Nanobody variants against an SRPBCC family protein

The surface covered by this nanobody lay across helices, strands and loops of an SRPBCC family protein from Planococcaceae. It mixed methionines and aromatic rings with polar side chains. All the structures and binding effects here were computed, and none was measured.

The target sequence: MVKWKEEMLIEAPIEQVWSLFQDEQIQRIMPKIESHELLEGKNDATGAKHAQVYTEGKQQQRYIVETLSYVDEPGRKYRETAFVMGQMFKVRYAFTLEKESAQRTRFVYEGQNKGMNVTGKMMLLAGSKKAARNTVLNFMNRVKDQAEREN

The starting nanobody: EVQLVESGGGLVQPGGSLTLSCAASGFTISGKTMAWYRQAPGKKRELVAGILSGGITEYMDSVKGRFTISRDNAKNSVYLQMNSLRAEDTAVYYCATAKDRSGFVYNMIDILWGQGTLVTVSS

A model of the two together, with the target as the first chain:
Amino acid sequence: MVKWKEEMLIEAPIEQVWSLFQDEQIQRIMPKIESHELLEGKNDATGAKHAQVYTEGKQQQRYIVETLSYVDEPGRKYRETAFVMGQMFKVRYAFTLEKESAQRTRFVYEGQNKGMNVTGKMMLLAGSKKAARNTVLNFMNRVKDQAEREN
Amino acid sequence: EVQLVESGGGLVQPGGSLTLSCAASGFTISGKTMAWYRQAPGKKRELVAGILSGGITEYMDSVKGRFTISRDNAKNSVYLQMNSLRAEDTAVYYCATAKDRSGFVYNMIDILWGQGTLVTVSS
């Protein structure tokens, strides 16, 4: 099992940061997502299911993501998502935003990736912990850069 | 440029045997866990066998005792020996591994797939 939890401050209003995590805006922070089509429920709500197509180079991955929780309050935002990849990996992750001030938002990104079988577990264990953390921080910096560029 | 290429599929009678091969290019399989999957028409792709870098193996229940996964790191290849084949083994067989650069920060774990090789078990 791989777990992560990282946080950073974003110099932008919480509503501006949160707009990047809405279903219609997902490609701005996840540009390799080729499609994100609603299958069940409604956008930006608990219980929504989307068919996602992720493309990197010549490889495509197809899976269904479920929004397990969606909270949109003036001072706090939260979105938790889960999916299964290749019948080997169960992924669950959450974004939390907290208002620090009118122009500053605290961003927390946390999650886990769990192998469903010995093969999947061993594929996860082959990865570098430092490289995995850097991948998480690089994504969070993309969010920060996008949000602050508009501010 | 990184890819997996499967070969060795074909038409075989029930009770027969086939050997599937998977050649990796653009990366070395040494230190990596490798897997075979299969997908029958209208069915979900399912894990058939896995082999760890140290040689420990895992099999789905329906193929235990009939199929053997192996690796040859010097040839950068993985094999699936399939014996006592049954009609329900008919599927496209895929070689797979995790990519070195995971995309899980974009809501996914990357799996590198081959293009597949068809195995048909029919009288």

Numbering runs sequentially along each chain, without an antibody scheme. Each variant was made from, and compared with, the best design so far, called the parent sequence.

With threonine 33 to valine in CDR1, predicted binding was on par with that of the parent sequence, which was kept. Both side chains rested against target Thr119 and Met123, and valine added Met122, so the hydroxyl seemed dispensable.

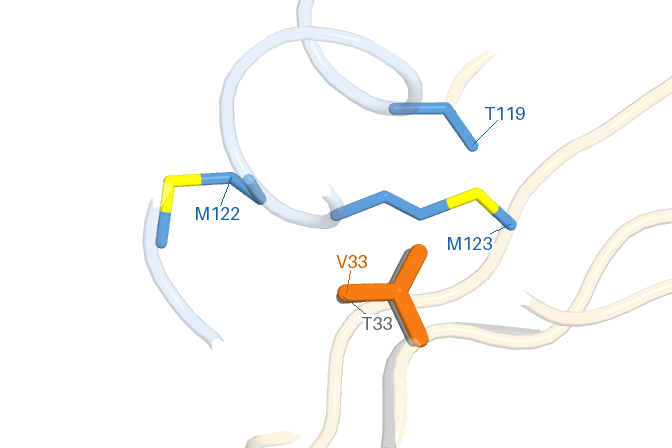
Threonine 33 to valine beside target Thr119, Met122 and Met123, with the old side chain gray, the new orange and the target blue. Dashes in these pictures mark polar contacts in a single prediction; the text follows the consensus of the predictions, so the two can differ.

Together, threonine 33 to isoleucine, lysine 99 to leucine and asparagine 107 to tryptophan were harmful to predicted binding and were dropped. In CDR3, Asn107 had touched target Met30 and Phe83 and hydrogen-bonded to Tyr93, whereas tryptophan only grazed Asn113. The ring may have been too bulky, though its effect was not isolated.

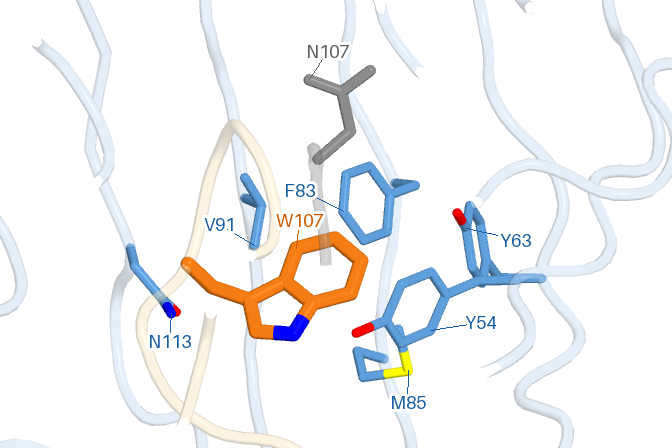
Asparagine 107 to tryptophan, with target Tyr54, Phe83 and Asn113.

A variant combining lysine 99 to arginine, isoleucine 109 to valine and isoleucine 111 to serine underperformed the parent sequence in the prediction. It could not be placed reliably on the target. Binder Ile111 had lain against target Met85 and Phe89, so lost nonpolar contact was one possible cause.

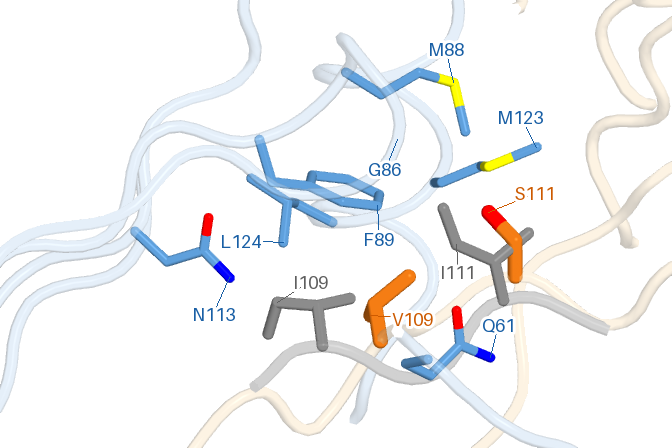
Isoleucine 109 to valine and isoleucine 111 to serine, overlaid on the parent's pose near target Gln61, Phe89 and Leu124.

Asparagine 107 to methionine, within CDR3, favored modelled binding and was carried forward. The side chain gave up its hydrogen bond to target Tyr93 and settled against Trp4 and Val136. A flexible, nonpolar chain probably suited these hydrophobic surroundings better than an amide.

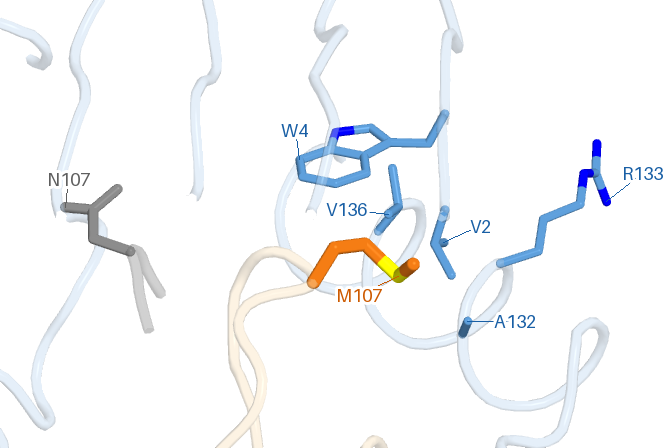
Asparagine 107 to methionine, with target Trp4, Ala132 and Val136.

With alanine 98 to serine, the complex was expected to form about as readily, and alanine stayed. Either small side chain touched target Met123, and the added hydroxyl brought no evident advantage.

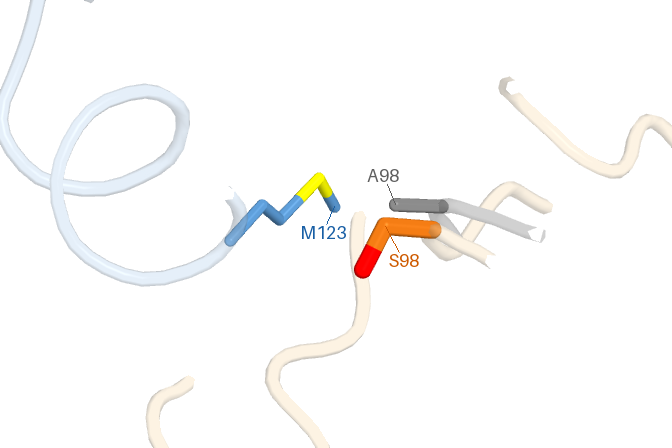
Alanine 98 to serine beside target Met123.

Glutamate 58 to histidine, tyrosine 106 to tryptophan and aspartate 110 to methionine together seemed to enhance predicted affinity greatly, and all three entered the parent sequence. Binder Tyr106 had touched target Met30 and Tyr93. Tryptophan kept those, reached Ile26, Ile33, Tyr63, Phe83, Phe95 and Phe139, and hydrogen-bonded to Gln52, apparently filling an aromatic pocket.

Binder Asp110 had hydrogen-bonded to target Gln61 but held its negative charge near that of Glu56. Methionine lay along both, and along Gln59, without that repulsion. Binder His58, meanwhile, lost glutamate's hydrogen bonds to target Val118 and Thr119. This variant alone could not apportion the credit.

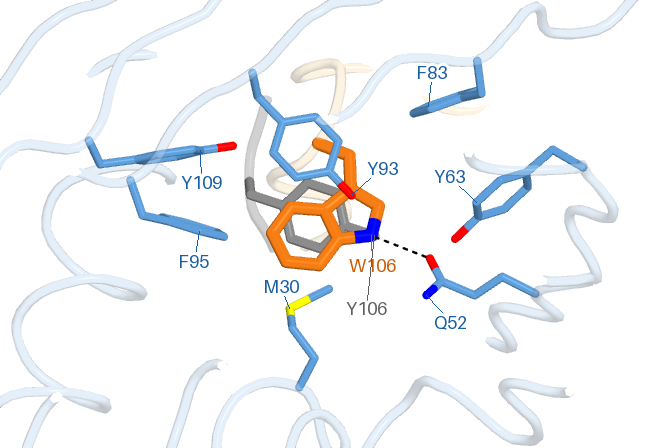
Tyrosine 106 to tryptophan among target Met30, Gln52, Phe83 and Tyr93.

After tryptophan 106 to tyrosine, methionine 110 to aspartate and isoleucine 111 to phenylalanine, computed binding was far worse than that of the parent sequence. The smaller ring at 106 reached less of the pocket, the acid returned beside target Glu56, and position 111 lost its backbone hydrogen bond to target Gln61. Any of these could have contributed.

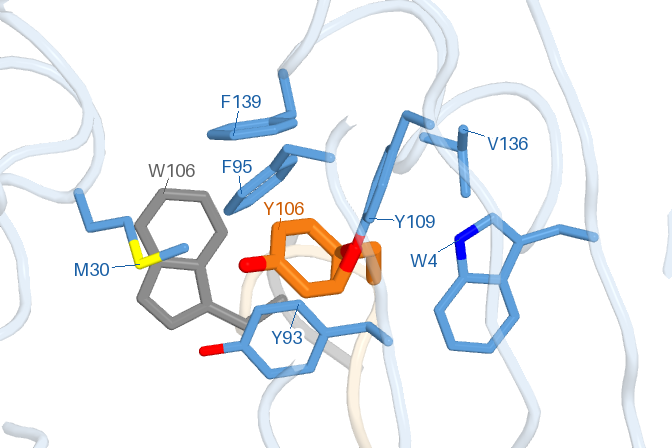
Tryptophan 106 to tyrosine, with target Met30, Tyr93, Tyr109 and Phe139.

For predicted binding, methionine 108 to arginine was very harmful. Methionine had nestled against target Trp4, Ala132, Thr135 and Val136. The variant's placement was uncertain, but that largely nonpolar patch would offer little compensation for burying a charge.

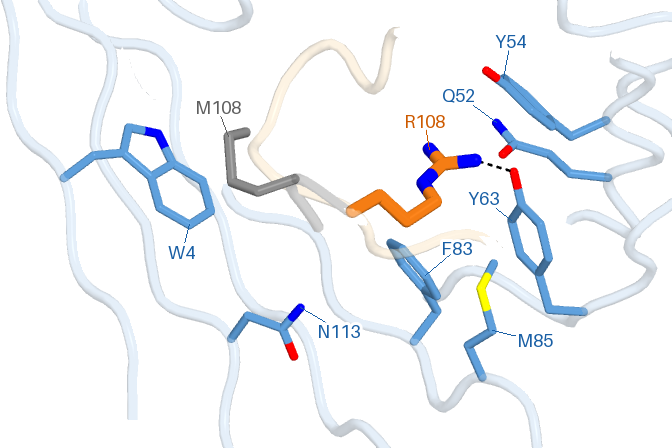
Methionine 108 to arginine, with target Trp4, Tyr54 and Phe83.

Carrying alanine 98 to aspartate, phenylalanine 104 to histidine and leucine 112 to lysine, the binder was predicted to fall far short of the parent sequence. Ala98 had touched target Met123, Phe104 target Tyr54, Gln61, Tyr63 and Met85, and Leu112 target Gln59. Making all three more polar plausibly spoiled that packing, but no dependable structure showed which mattered.

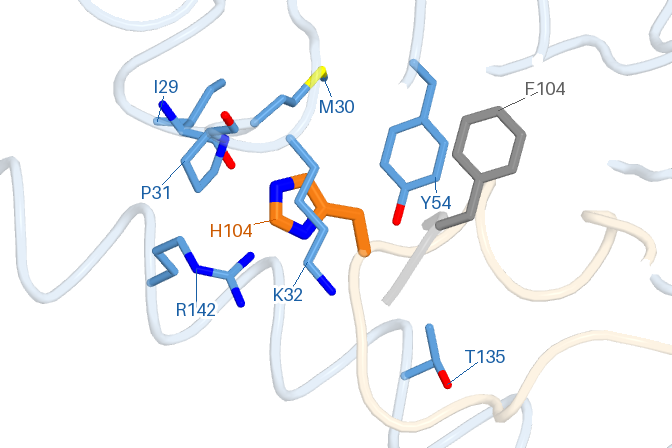
Phenylalanine 104 to histidine, with target Met30, Lys32 and Tyr54.

Aspartate 100 to histidine, glycine 103 to isoleucine and isoleucine 111 to phenylalanine, all within CDR3, strongly disfavored modelled binding. Position 100 lost its hydrogen bond to the backbone of target Ser128, and position 103 its backbone bonds to target Tyr54 and Glu56. Binder Phe111 touched more of the target but again lacked the bond to Gln61. Glycine may have allowed a turn that isoleucine could not, although it was never changed alone.

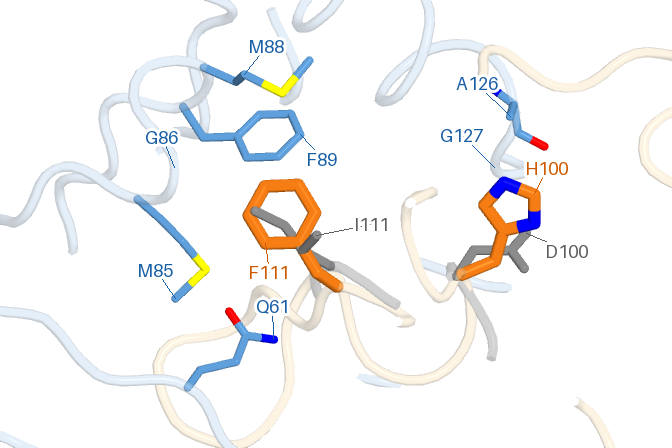
Isoleucine 111 to phenylalanine and aspartate 100 to histidine, with target Gln61, Met85, Phe89 and Gly127.

With isoleucine 111 to histidine alone, the complex was expected to form far less readily. No trustworthy arrangement emerged, but a polar ring was presumably a poor replacement for a branched hydrocarbon against target Met85 and Phe89.

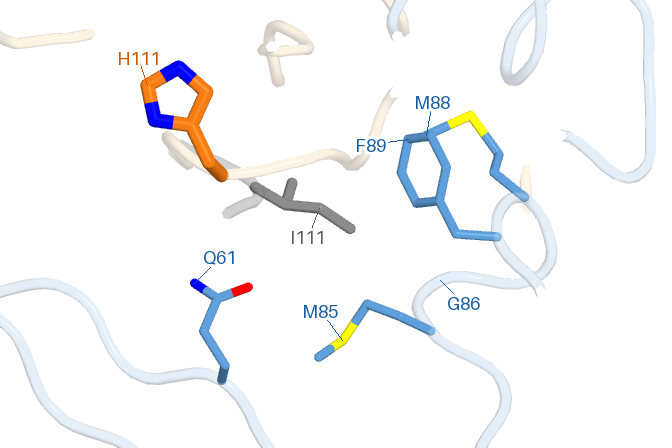
Isoleucine 111 to histidine, overlaid on the parent's pose near target Gln61, Met85 and Phe89.

Methionine 110 to aspartate seemed to diminish predicted affinity sharply. Packing along target Glu56, Gln59 and Gln61 gave way to like charges side by side, and hydrogen bonds from binder Asp100, Ser102 and Gly103 disappeared. Methionine thus mattered in its own right, probably through both contact and the absence of repulsion.

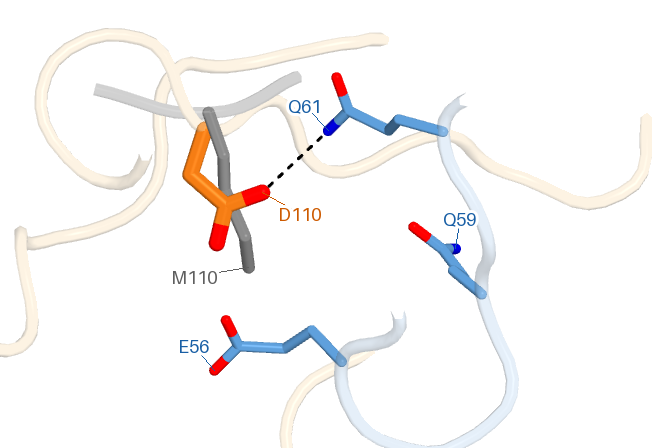
Methionine 110 to aspartate beside target Glu56, Gln59 and Gln61.

After tryptophan 106 to tyrosine alone, computed binding was far weaker than that of the parent sequence. Tryptophan had spanned the aromatic pocket and bonded to target Gln52, while tyrosine held no consistent contact here. Hydrogen bonds elsewhere in CDR3 went too, suggesting that the larger ring anchored the loop.

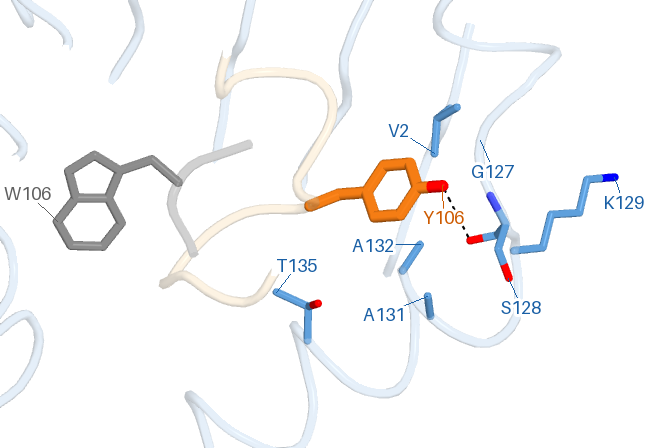
Tryptophan 106 to tyrosine, with target Ser128, Ala132 and Thr135.

Isoleucine 111 to valine was very detrimental to predicted binding. Valine is only one carbon smaller and might have fallen short of target Met85 and Phe89. With no reliable model of this complex, the contacts could not explain so large a loss.

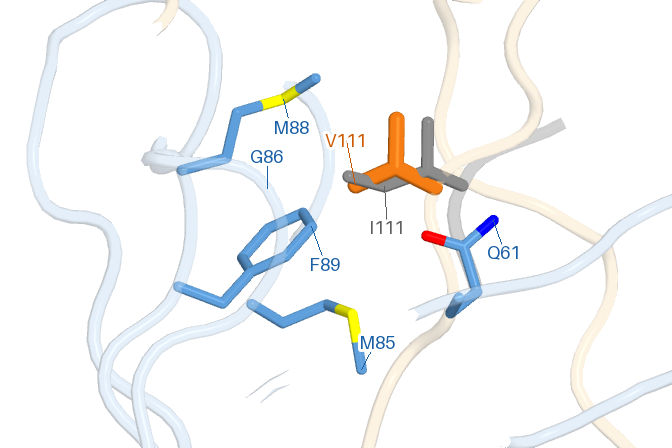
Isoleucine 111 to valine, with target Gln61, Met85 and Phe89.

With histidine 58 to glutamate in CDR2, the binder outperformed the parent sequence in the prediction and replaced it. Histidine had simply leaned on target Val118. The restored glutamate touched target Asn117 and hydrogen-bonded to the backbone and side chain of Thr119. Carboxylates suit the exposed amide groups at the start of a helix, which may explain the gain. The earlier triple substitution had apparently succeeded despite its histidine.

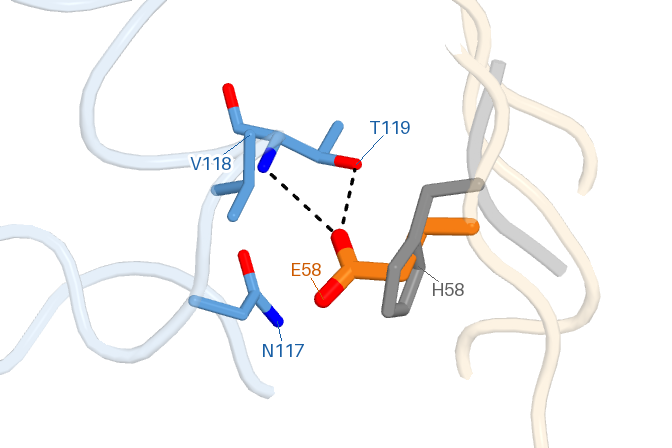
Histidine 58 to glutamate beside target Asn117, Val118 and Thr119.

Phenylalanine 104 to tyrosine, within CDR3, strongly disfavored modelled binding and was not kept. The ring left target Gln61, Tyr63 and Met85 for Met30, Pro31, Lys32 and Phe139. It gained a hydrogen bond to the Lys32 backbone, but its own backbone bond to target Tyr54 was lost, as was the salt bridge from binder Lys99 to target Glu56. The added hydroxyl probably did not fit the original site.

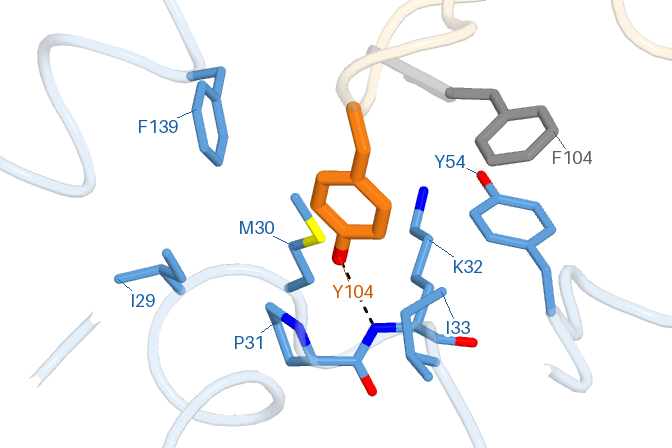
Phenylalanine 104 to tyrosine, with target Met30, Pro31, Lys32 and Tyr54.

The best design overall was therefore the variant with Glu58 restored. Predicted to bind far better than the start, it differed by tyrosine 106 to tryptophan, asparagine 107 to methionine and aspartate 110 to methionine.

Its sequence: EVQLVESGGGLVQPGGSLTLSCAASGFTISGKTMAWYRQAPGKKRELVAGILSGGITEYMDSVKGRFTISRDNAKNSVYLQMNSLRAEDTAVYYCATAKDRSGFVWMMIMILWGQGTLVTVSS

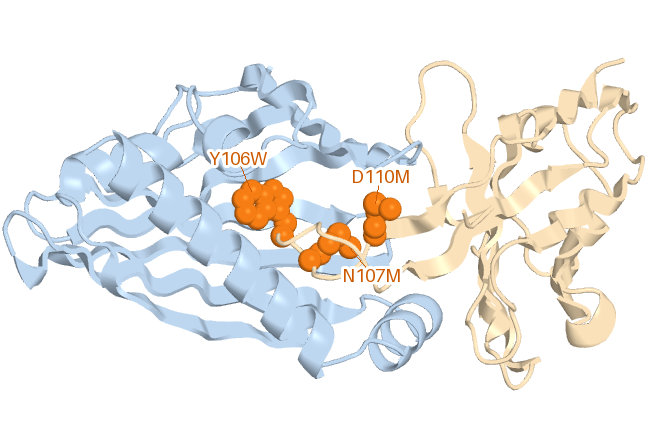
The final complex, with the target pale blue, the binder pale orange and side chains that differ from the start as orange spheres.

The predictions favored a binder whose interface was carried by a hydrophobic CDR3, with tryptophan at 106 in the aromatic pocket, phenylalanine at 104 and isoleucine at 111. They also favored methionine at 107, 108 and 110. In the final model, Met107 had shifted to target Phe83, Met85, Phe89 and Val91, Met108 lay by target Trp4, and Met110 gave target Glu56 an uncharged neighbor. Outside that loop, glutamate at 58 supplied hydrogen bonds to target Thr119, while binder positions 33 and 98 tolerated small changes.

The predictions argued against arginine at 108, an acid at 110 and a smaller ring at 106. They also warned against trusting conservative substitutions at this interface, since one added hydroxyl at 104 or one missing carbon at 111 greatly weakened modelled binding.